User: The target is a GyrI-like domain-containing protein from the Terrabacteria group.

Target sequence: MEFGEANVEVKSIPEMYVAYLRHIGPYAGDTALFARLFGQLFSWAGPRGLLGPDTKVVSIYQDDPGITDEERLRVDAAITVPVGTPAEGEIGTRTVPAGTYAVGHFEILPHQYSEIWQTMMGQWLPESGYQCSDGPCLEVYLNKAGDDPESTHIVELCIPVKPL

Starting nanobody, numbered sequentially along the chain: DVQLVESGGGVVQPGGSLRLSCVASGYLFYAWRIGWYRQAPGKEREKVAHITIFLDITYADSAKGRFTISRDESKNTVYLQMNSLRPEDTAAYYCRAIIFISGEDYWGQGTLVTVSS

Predicted starting complex, target first:
């Protein structure tokens, strides 16, 4: 593991209203899938004036891959939108409830997503004094001002947690 | 058929102005970032400015205060307004779009800017 700079904080995340595209089936390591889903979502949102500096871009993992068969796994590519934004075609809208999350901040290359999830779930969580609670895991993609390290992704991984 | 097509380059005197256009076809206009890069003869290609679909803008130090990047939704175009041009700005200017998550990039063919004293 080469994530000596991971920083994990337990905090409350407020409710979010999102527009999303759902994929059902295998997704692990499928960068092209996520690029396609977000590309479609952005192409829908842009002309509608729904993209701005406060927009959060999130993957929402609805199911535990250790429990749910791979062909039934659900992941939502999502953006935050104003409450009341209507669903349209394949684009759904819904509320992601507020909750308590362990939030890890990572700066990674595109091939390292599984590694940072393993760090959070396999290394941090067992020693943290917390356990997973109900609810989806979140992968929040941060927009950063400043330099543009085109190969580096800045992400927050959010695991819903409760005390042991 | 996706592509980026630059235009607006030319020859200008120092202190002059040019506006570069990058017309993005298909889904490339909603790429995560669209930006301008330049390459002077004998030098490495360098970032000039970029704008995200969330309207976050970043300029290289050499461009701050003189160059302005913007988006025009009605024309699927990203502009680079270049003012107070200097001989050091002479370069081929390239438009680049970067796709979210994959990091896959697309480059235009470039447009030449010559600032001659």
């Amino acid at each position: 593991m080469e994530f000596g700079e991971a920083n994990v904080e337990v905090k409350s995340i407020p409710e979010m209203y999102v527009a999303y595209l759902r994929h059902i089936g295998p997704y692990a390591g499928d960068t092209a899938l996520f690029a396609r889903l977000f590309g479609q979502l952005f192409s829908w949102a842009g002309p509608r004036g729904l993209l701005g500096p406060d927009t959060k871009v999130v993957s929402i993992y609805q199911d535990d891959p250790g429990i749910t068969d791979e062909e039934r796994l659900r992941v939502d590519a999502a953006i935050t939108v104003p409450v009341g934004t209507p669903a349209e075609g394949e684009i759904g809208t819904r509320t992601v409830p507020a909750g308590t999350y362990a939030v890890g901040h990572f700066e990674i290359l595109p091939h390292q997503y599984s590694e940072i999830w393993q760090t959070m779930m396999g290394q941090w969580l067992p020693e943290s004094g917390y356990q997973c609670s109900d609810g989806p895991c979140l992968e929040v993609y941060l927009n950063k001002a400043g330099d543009d390290p085109e190969s580096t992704h800045i992400v927050e991984l959010c695991i819903p947690v409760k005390p042991l | 058929d996706v592509q980026l097509v630059e235009s607006g380059g030319g020859v200008v005197q120092p202190g002059g102005s040019l506006r570069l256009s990058c017309v993005a076809s298909g889904y490339l206009f909603y790429a995560w970032r669209i930006g301008w890069y330049r390459q002077a003869p004998g030098k490495e290609r360098e970032k000039v400015a970029h704008i995200t679909i969330f309207l976050d803008i970043t300029y290289a130090d050499s461009a701050k205060g003189r160059f302005t990047i913007s988006r025009d939704e009605s024309k699927n175009t990203v502009y680079l307004q270049m003012n107070s041009l200097r001989p050091e700005d002479t370069a081929a200017y390239y438009c680049r779009a970067i796709i979210f998550i994959s990091g896959e990039d697309y480059w235009g063919q470039g447009t030449l800017v010559t600032v001659s004293s």

Model: All structures and binding outcomes here are computed rather than measured, and reflect how a prediction rates each variant's interface.

User: How does Y30E alter the way the binder recognises the target?

Model: Predicted recognition becomes far worse. The binder's Tyr30, in CDR1, lies against the target's helical residues Phe42, Ser43, Gly46 and Pro47. With glutamate there, no reliable complex emerges. A charged side chain is probably a poor cover for this uncharged surface.

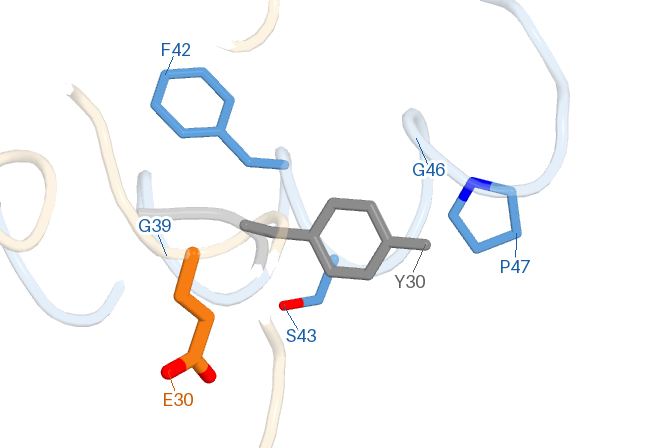
Y30E laid onto the earlier pose beside target Phe42, Ser43, Gly46 and Pro47, with the old side chain gray, the new one orange and the target's residues blue. Dashes in these pictures mark polar contacts in a single prediction; some don't hold up in repeat predictions, and the text doesn't count them.

User: Does I53F+I98L+F100Y bind less well than the best design so far?

Model: Yes, it is predicted to bind much less well. Beforehand, the binder's Ile53 in CDR2 meets target Phe42 and Leu51, while in CDR3 its Ile98 meets Glu150 and its Phe100 meets Phe38, Phe42, Val57 and Tyr141. The variant cannot be placed with confidence. Extra bulk may crowd these sites, but no single change can be blamed.

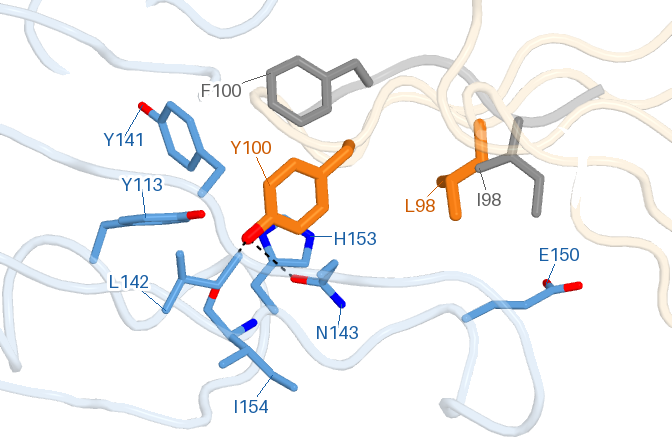
F100Y and I98L, with target Tyr141, Asn143, Glu150 and His153.

User: Tell me what F100S does to affinity for the target.

Model: It lowers predicted affinity sharply, leaving no dependable pose. The binder's Phe100 sits in a hydrophobic cluster of target Phe38, Phe42, Val57 and Tyr141. Small, polar serine presumably leaves that space unfilled.

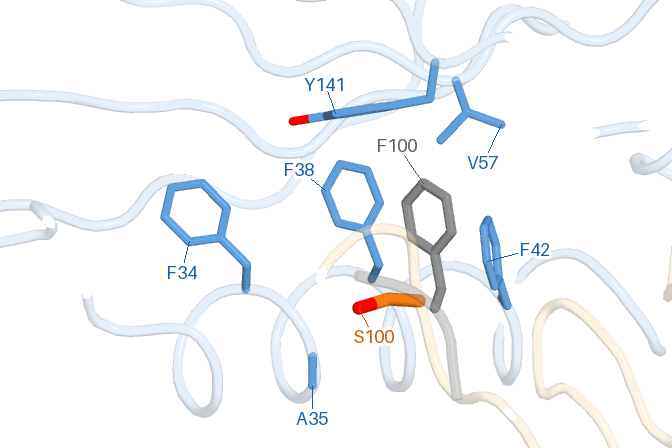
F100S, with target Phe38, Phe42, Val57 and Tyr141.

User: True or false: W32P+F100M+S102P would outperform the best design so far.

Model: False, it is expected to underperform badly. The binder's Trp32 in CDR1 only grazes target Asn143, as its Ser102 in CDR3 does Ala35, whereas Phe100 is central. The variant's position is too uncertain to read contacts from. Losing that ring could be responsible, as could prolines distorting the loops.

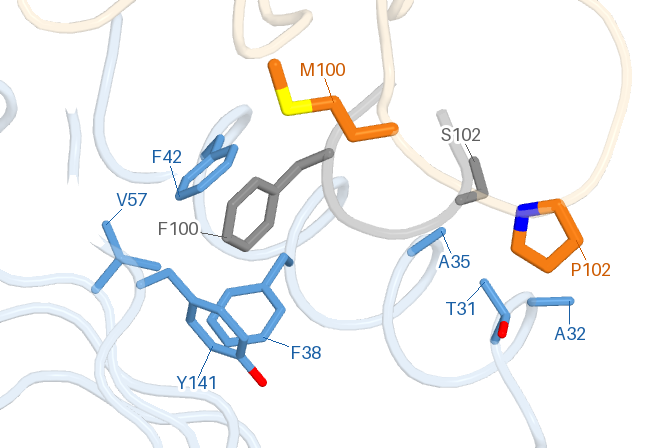
F100M and S102P laid onto the earlier pose, near target Ala35, Phe38, Phe42 and Tyr141.

User: Is W32H predicted to be the better binder?

Model: No, it is predicted to be comparable, so the starting design stays. Tryptophan brushes target Asn143, and histidine brushes Asn143 and Lys144. Neither ring seems to contribute much in this design.

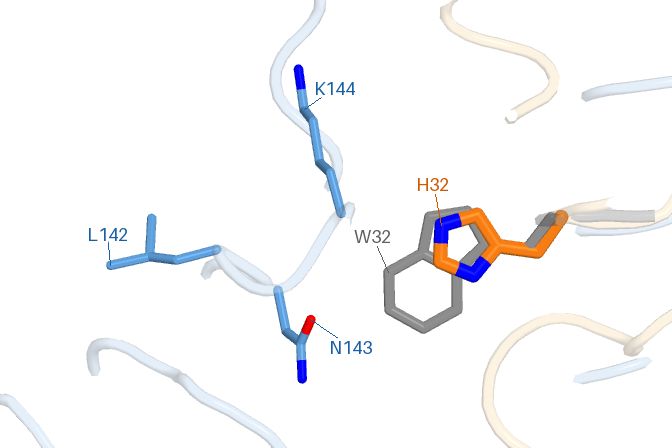
W32H, with target Leu142, Asn143 and Lys144.

User: How does I53V affect recognition?

Model: Predicted recognition improves, and this becomes the best design so far. The binder's Val53 keeps the nonpolar contacts that isoleucine makes with target Phe42 and Leu51. Since the partners are the same, they do not explain the gain.

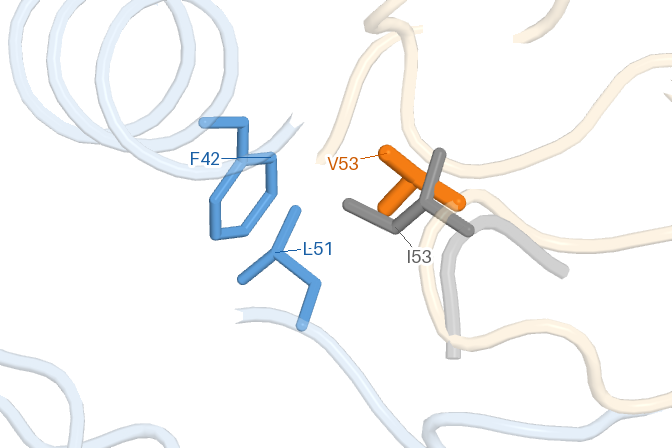
I53V, with target Phe42 and Leu51.

User: Does adding I98L+I99V+F100L make it bind less well?

Model: Yes, far less well in the prediction, with no trustworthy pose. In the best design so far, the binder's Ile98 and Ile99 make only glancing contact with target Pro149 and Ala35, respectively, while Phe100 fills the hydrophobic cluster. All the replacements are nonpolar, so hydrophobicity alone seems insufficient, though the changes cannot be separated.

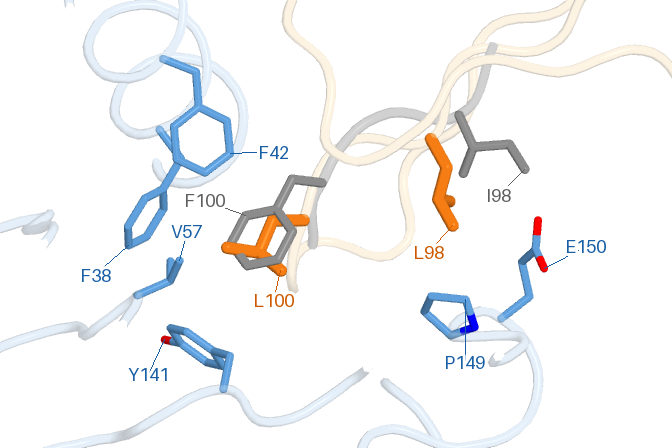
F100L and I98L, with target Phe38, Phe42, Tyr141, Pro149 and Glu150.

User: Tell me what F54Y does to affinity.

Model: It greatly lowers predicted affinity. The binder's Phe54, in CDR2, nestles among target Phe42, Leu51, Thr55, Val57 and Lys144. Tyrosine retains only Val57. The binder's Arg33 also loses its hydrogen bond to the target's Gly146 backbone, and its Val53 leaves Leu51. The added hydroxyl probably fits poorly in this snug, largely nonpolar site and shifts the surrounding interface.

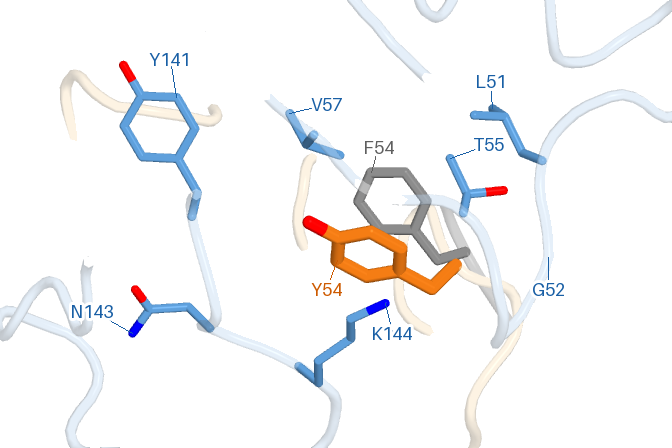
F54Y, with target Leu51, Thr55, Val57 and Lys144.

User: True or false: Y30P+R33D+T52V would outperform the best design so far.

Model: False, it is predicted to fall far short, and no convincing complex forms. Beforehand, the binder's Tyr30 covers the target helix, its Arg33 in CDR1 hydrogen-bonds to Gly146 and rests on Pro149, and its Thr52 in CDR2 skims Lys144 and Ala145. Removing the ring could hurt, as could putting aspartate near the target's acidic Asp147 and Glu150.

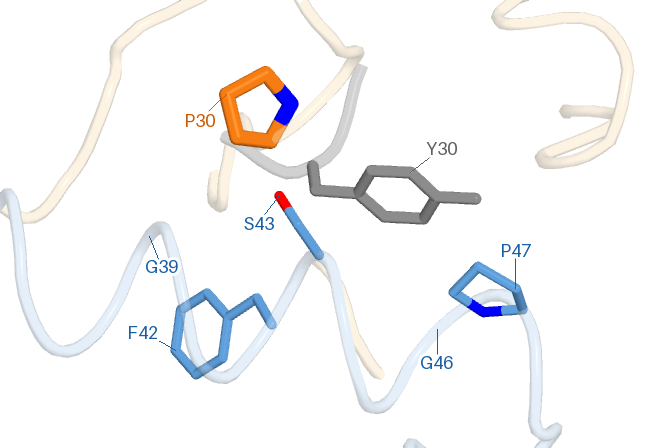
Y30P laid onto the earlier pose, beside target Phe42, Ser43, Gly46 and Pro47.

User: Is I101N predicted to be the better binder?

Model: No, it is predicted to be worse. The binder's Ile101, in CDR3, presses against target Phe34 and Tyr141. Asparagine makes only faint contact with these and with Tyr113 and His153. A polar amide is likely a weak partner for such an aromatic site.

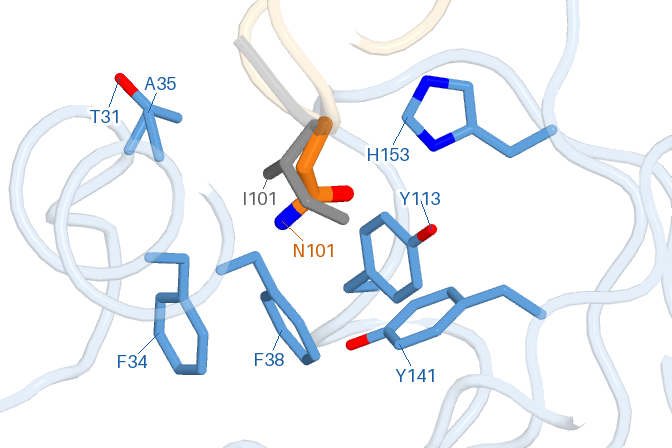
I101N, with target Phe34, Tyr113, Tyr141 and His153.

User: How does Y30W+R33I+I101F alter recognition?

Model: Predicted recognition improves, making this the best design so far, with Val53 retained. The binder's Trp30 covers target Ser43, Gly46 and Pro47 but gives up Phe42. Its Ile33 keeps Pro149 and loses arginine's hydrogen bond to Gly146. Its Phe101 keeps Phe34 and Tyr141, adds Thr31, Tyr113 and His153, and forms a backbone hydrogen bond to His153. Better filling of that aromatic site is a plausible cause, but the credit belongs to the set.

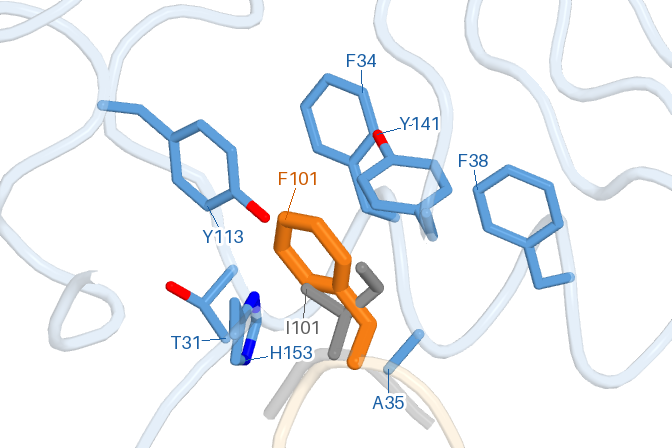
I101F, with target Thr31, Phe34, Tyr113, Tyr141 and His153.

User: Does W30I bind less well than that design?

Model: Yes, it is predicted to bind far less well. Where tryptophan spreads over target Ser43, Gly46 and Pro47, isoleucine just reaches Phe42 and Ser43. The binder's Ile33 also loses target Pro149. A broad ring probably suits the flat surface around glycine better than a compact, branched side chain does.

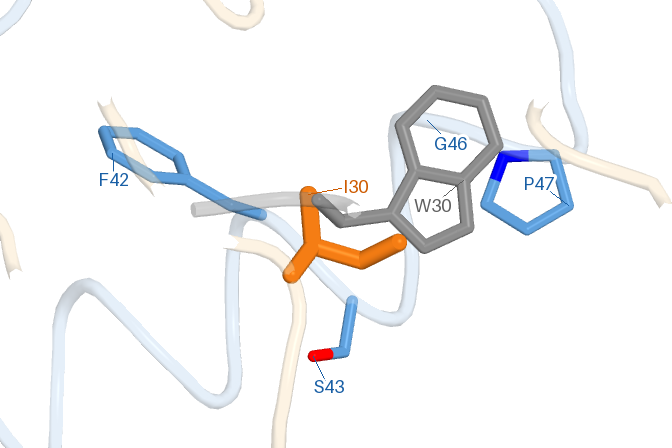
W30I, with target Phe42, Ser43, Gly46 and Pro47.

User: Tell me what F100D does to affinity.

Model: It lowers predicted affinity steeply. Aspartate keeps target Phe38 and touches Ala35, hydrogen-bonding to its backbone, but abandons Phe42, Val57 and Tyr141. Other binder residues rearrange: Trp30 gains Phe42, Ile99 gains Ala35, Val53 loses Phe42, and Phe101 trades Thr31 and Phe34 for Val57. The new contacts apparently cannot make up for replacing a buried ring with a charge.

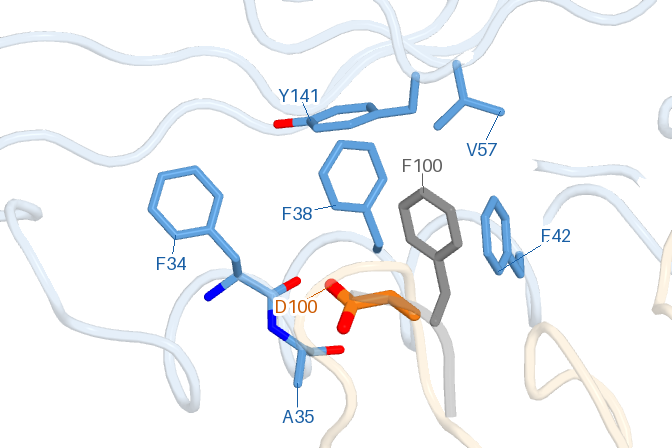
F100D, with target Ala35, Phe38, Phe42, Val57 and Tyr141.

User: True or false: V53I would outperform the best design so far.

Model: True, it is predicted to do better, and it is carried forward. The restored isoleucine meets target Phe42 and Leu51 just as valine does, and the binder's Trp30 now reaches Leu51 too. Valine is favored in the earlier background, so the preference may depend on neighbors such as Trp30.

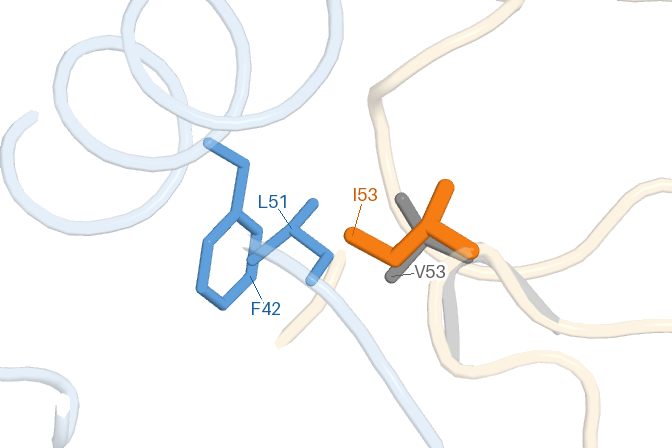
V53I, with target Phe42 and Leu51.

User: Is I33V+F100Y+F101M predicted to be the better binder?

Model: No, it is predicted to be worse. The binder's Ile33 now rests on target Gly146, which valine hardly reaches. Tyr100 keeps Phe38, Phe42 and Val57 but loses Tyr141. Met101 keeps Phe34, Ala35 and Tyr141 and adds Phe38, but loses Thr31, Tyr113 and His153, including the backbone hydrogen bond. Any of these losses may contribute.

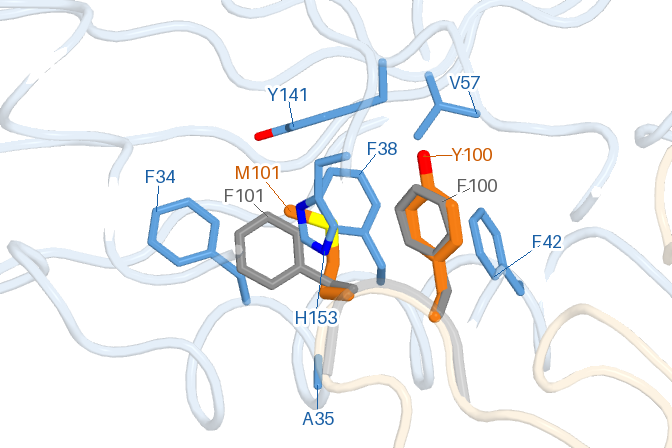
F101M and F100Y, with target Phe34, Phe38, Phe42, Tyr141 and His153.

User: How does I33E alter recognition?

Model: Predicted recognition worsens greatly. Glutamate only skims target Gly146, where isoleucine sits firmly. The binder's Trp32 shifts to Asn143, losing Gly146, Lys144 and its hydrogen bond to the Lys144 backbone. Repulsion from the target's Asp147 and Glu150 may be disturbing contact with this loop.

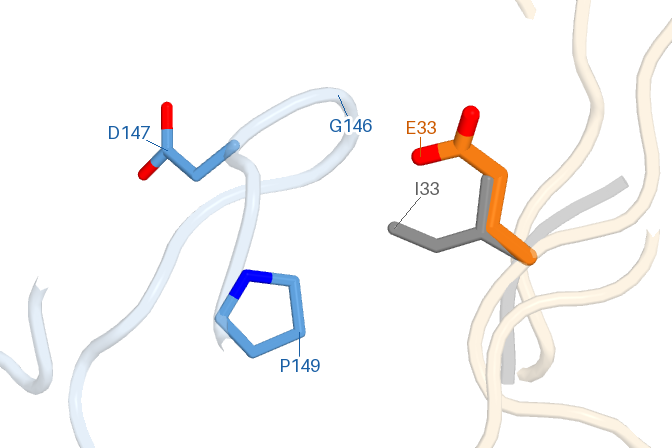
I33E, with target Gly146, Asp147 and Pro149.

User: Which design is best overall?

Model: It is the starting nanobody with Y30W+R33I+I101F, position 53 having returned to isoleucine. It has a confidently modelled interface and is predicted to bind far better than the start.

Final sequence: DVQLVESGGGVVQPGGSLRLSCVASGYLFWAWIIGWYRQAPGKEREKVAHITIFLDITYADSAKGRFTISRDESKNTVYLQMNSLRPEDTAAYYCRAIIFFSGEDYWGQGTLVTVSS

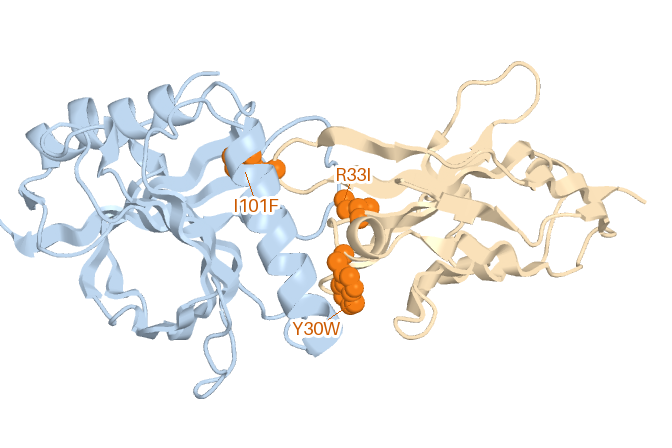
The whole final complex, with the target pale blue, the binder pale orange and the side chains that differ from the start as orange spheres.

User: What does this target want from a binder?

Model: The predictions favor a core of aromatic rings. Binder positions 54 and 100 suit phenylalanine, both meeting target Phe42 and Val57. Position 30 suits a broad ring, tryptophan or tyrosine, over the helix at Gly46 and Pro47. Position 101 suits a hydrophobic side chain among Phe34, Tyr113, Tyr141 and His153, with phenylalanine in the best design. Position 53 takes isoleucine or valine against Phe42 and Leu51, depending on context.

Along the target loop from Lys144 to Glu150, binder position 33 accepts isoleucine or arginine. In the final model the binder's Asp56 and Arg96 form salt bridges with Lys144 and Glu150, respectively, its Thr58 hydrogen-bonds to Asp147, and its Trp32 to the Lys144 backbone, though the value of these bonds is not isolated.

The predictions disfavor acidic residues at binder positions 30, 33 and 100, isoleucine at 30, small polar side chains at 100 and 101, and even an added hydroxyl at 54. Every variant that replaces Phe100, alone or in combination, is predicted to bind less well.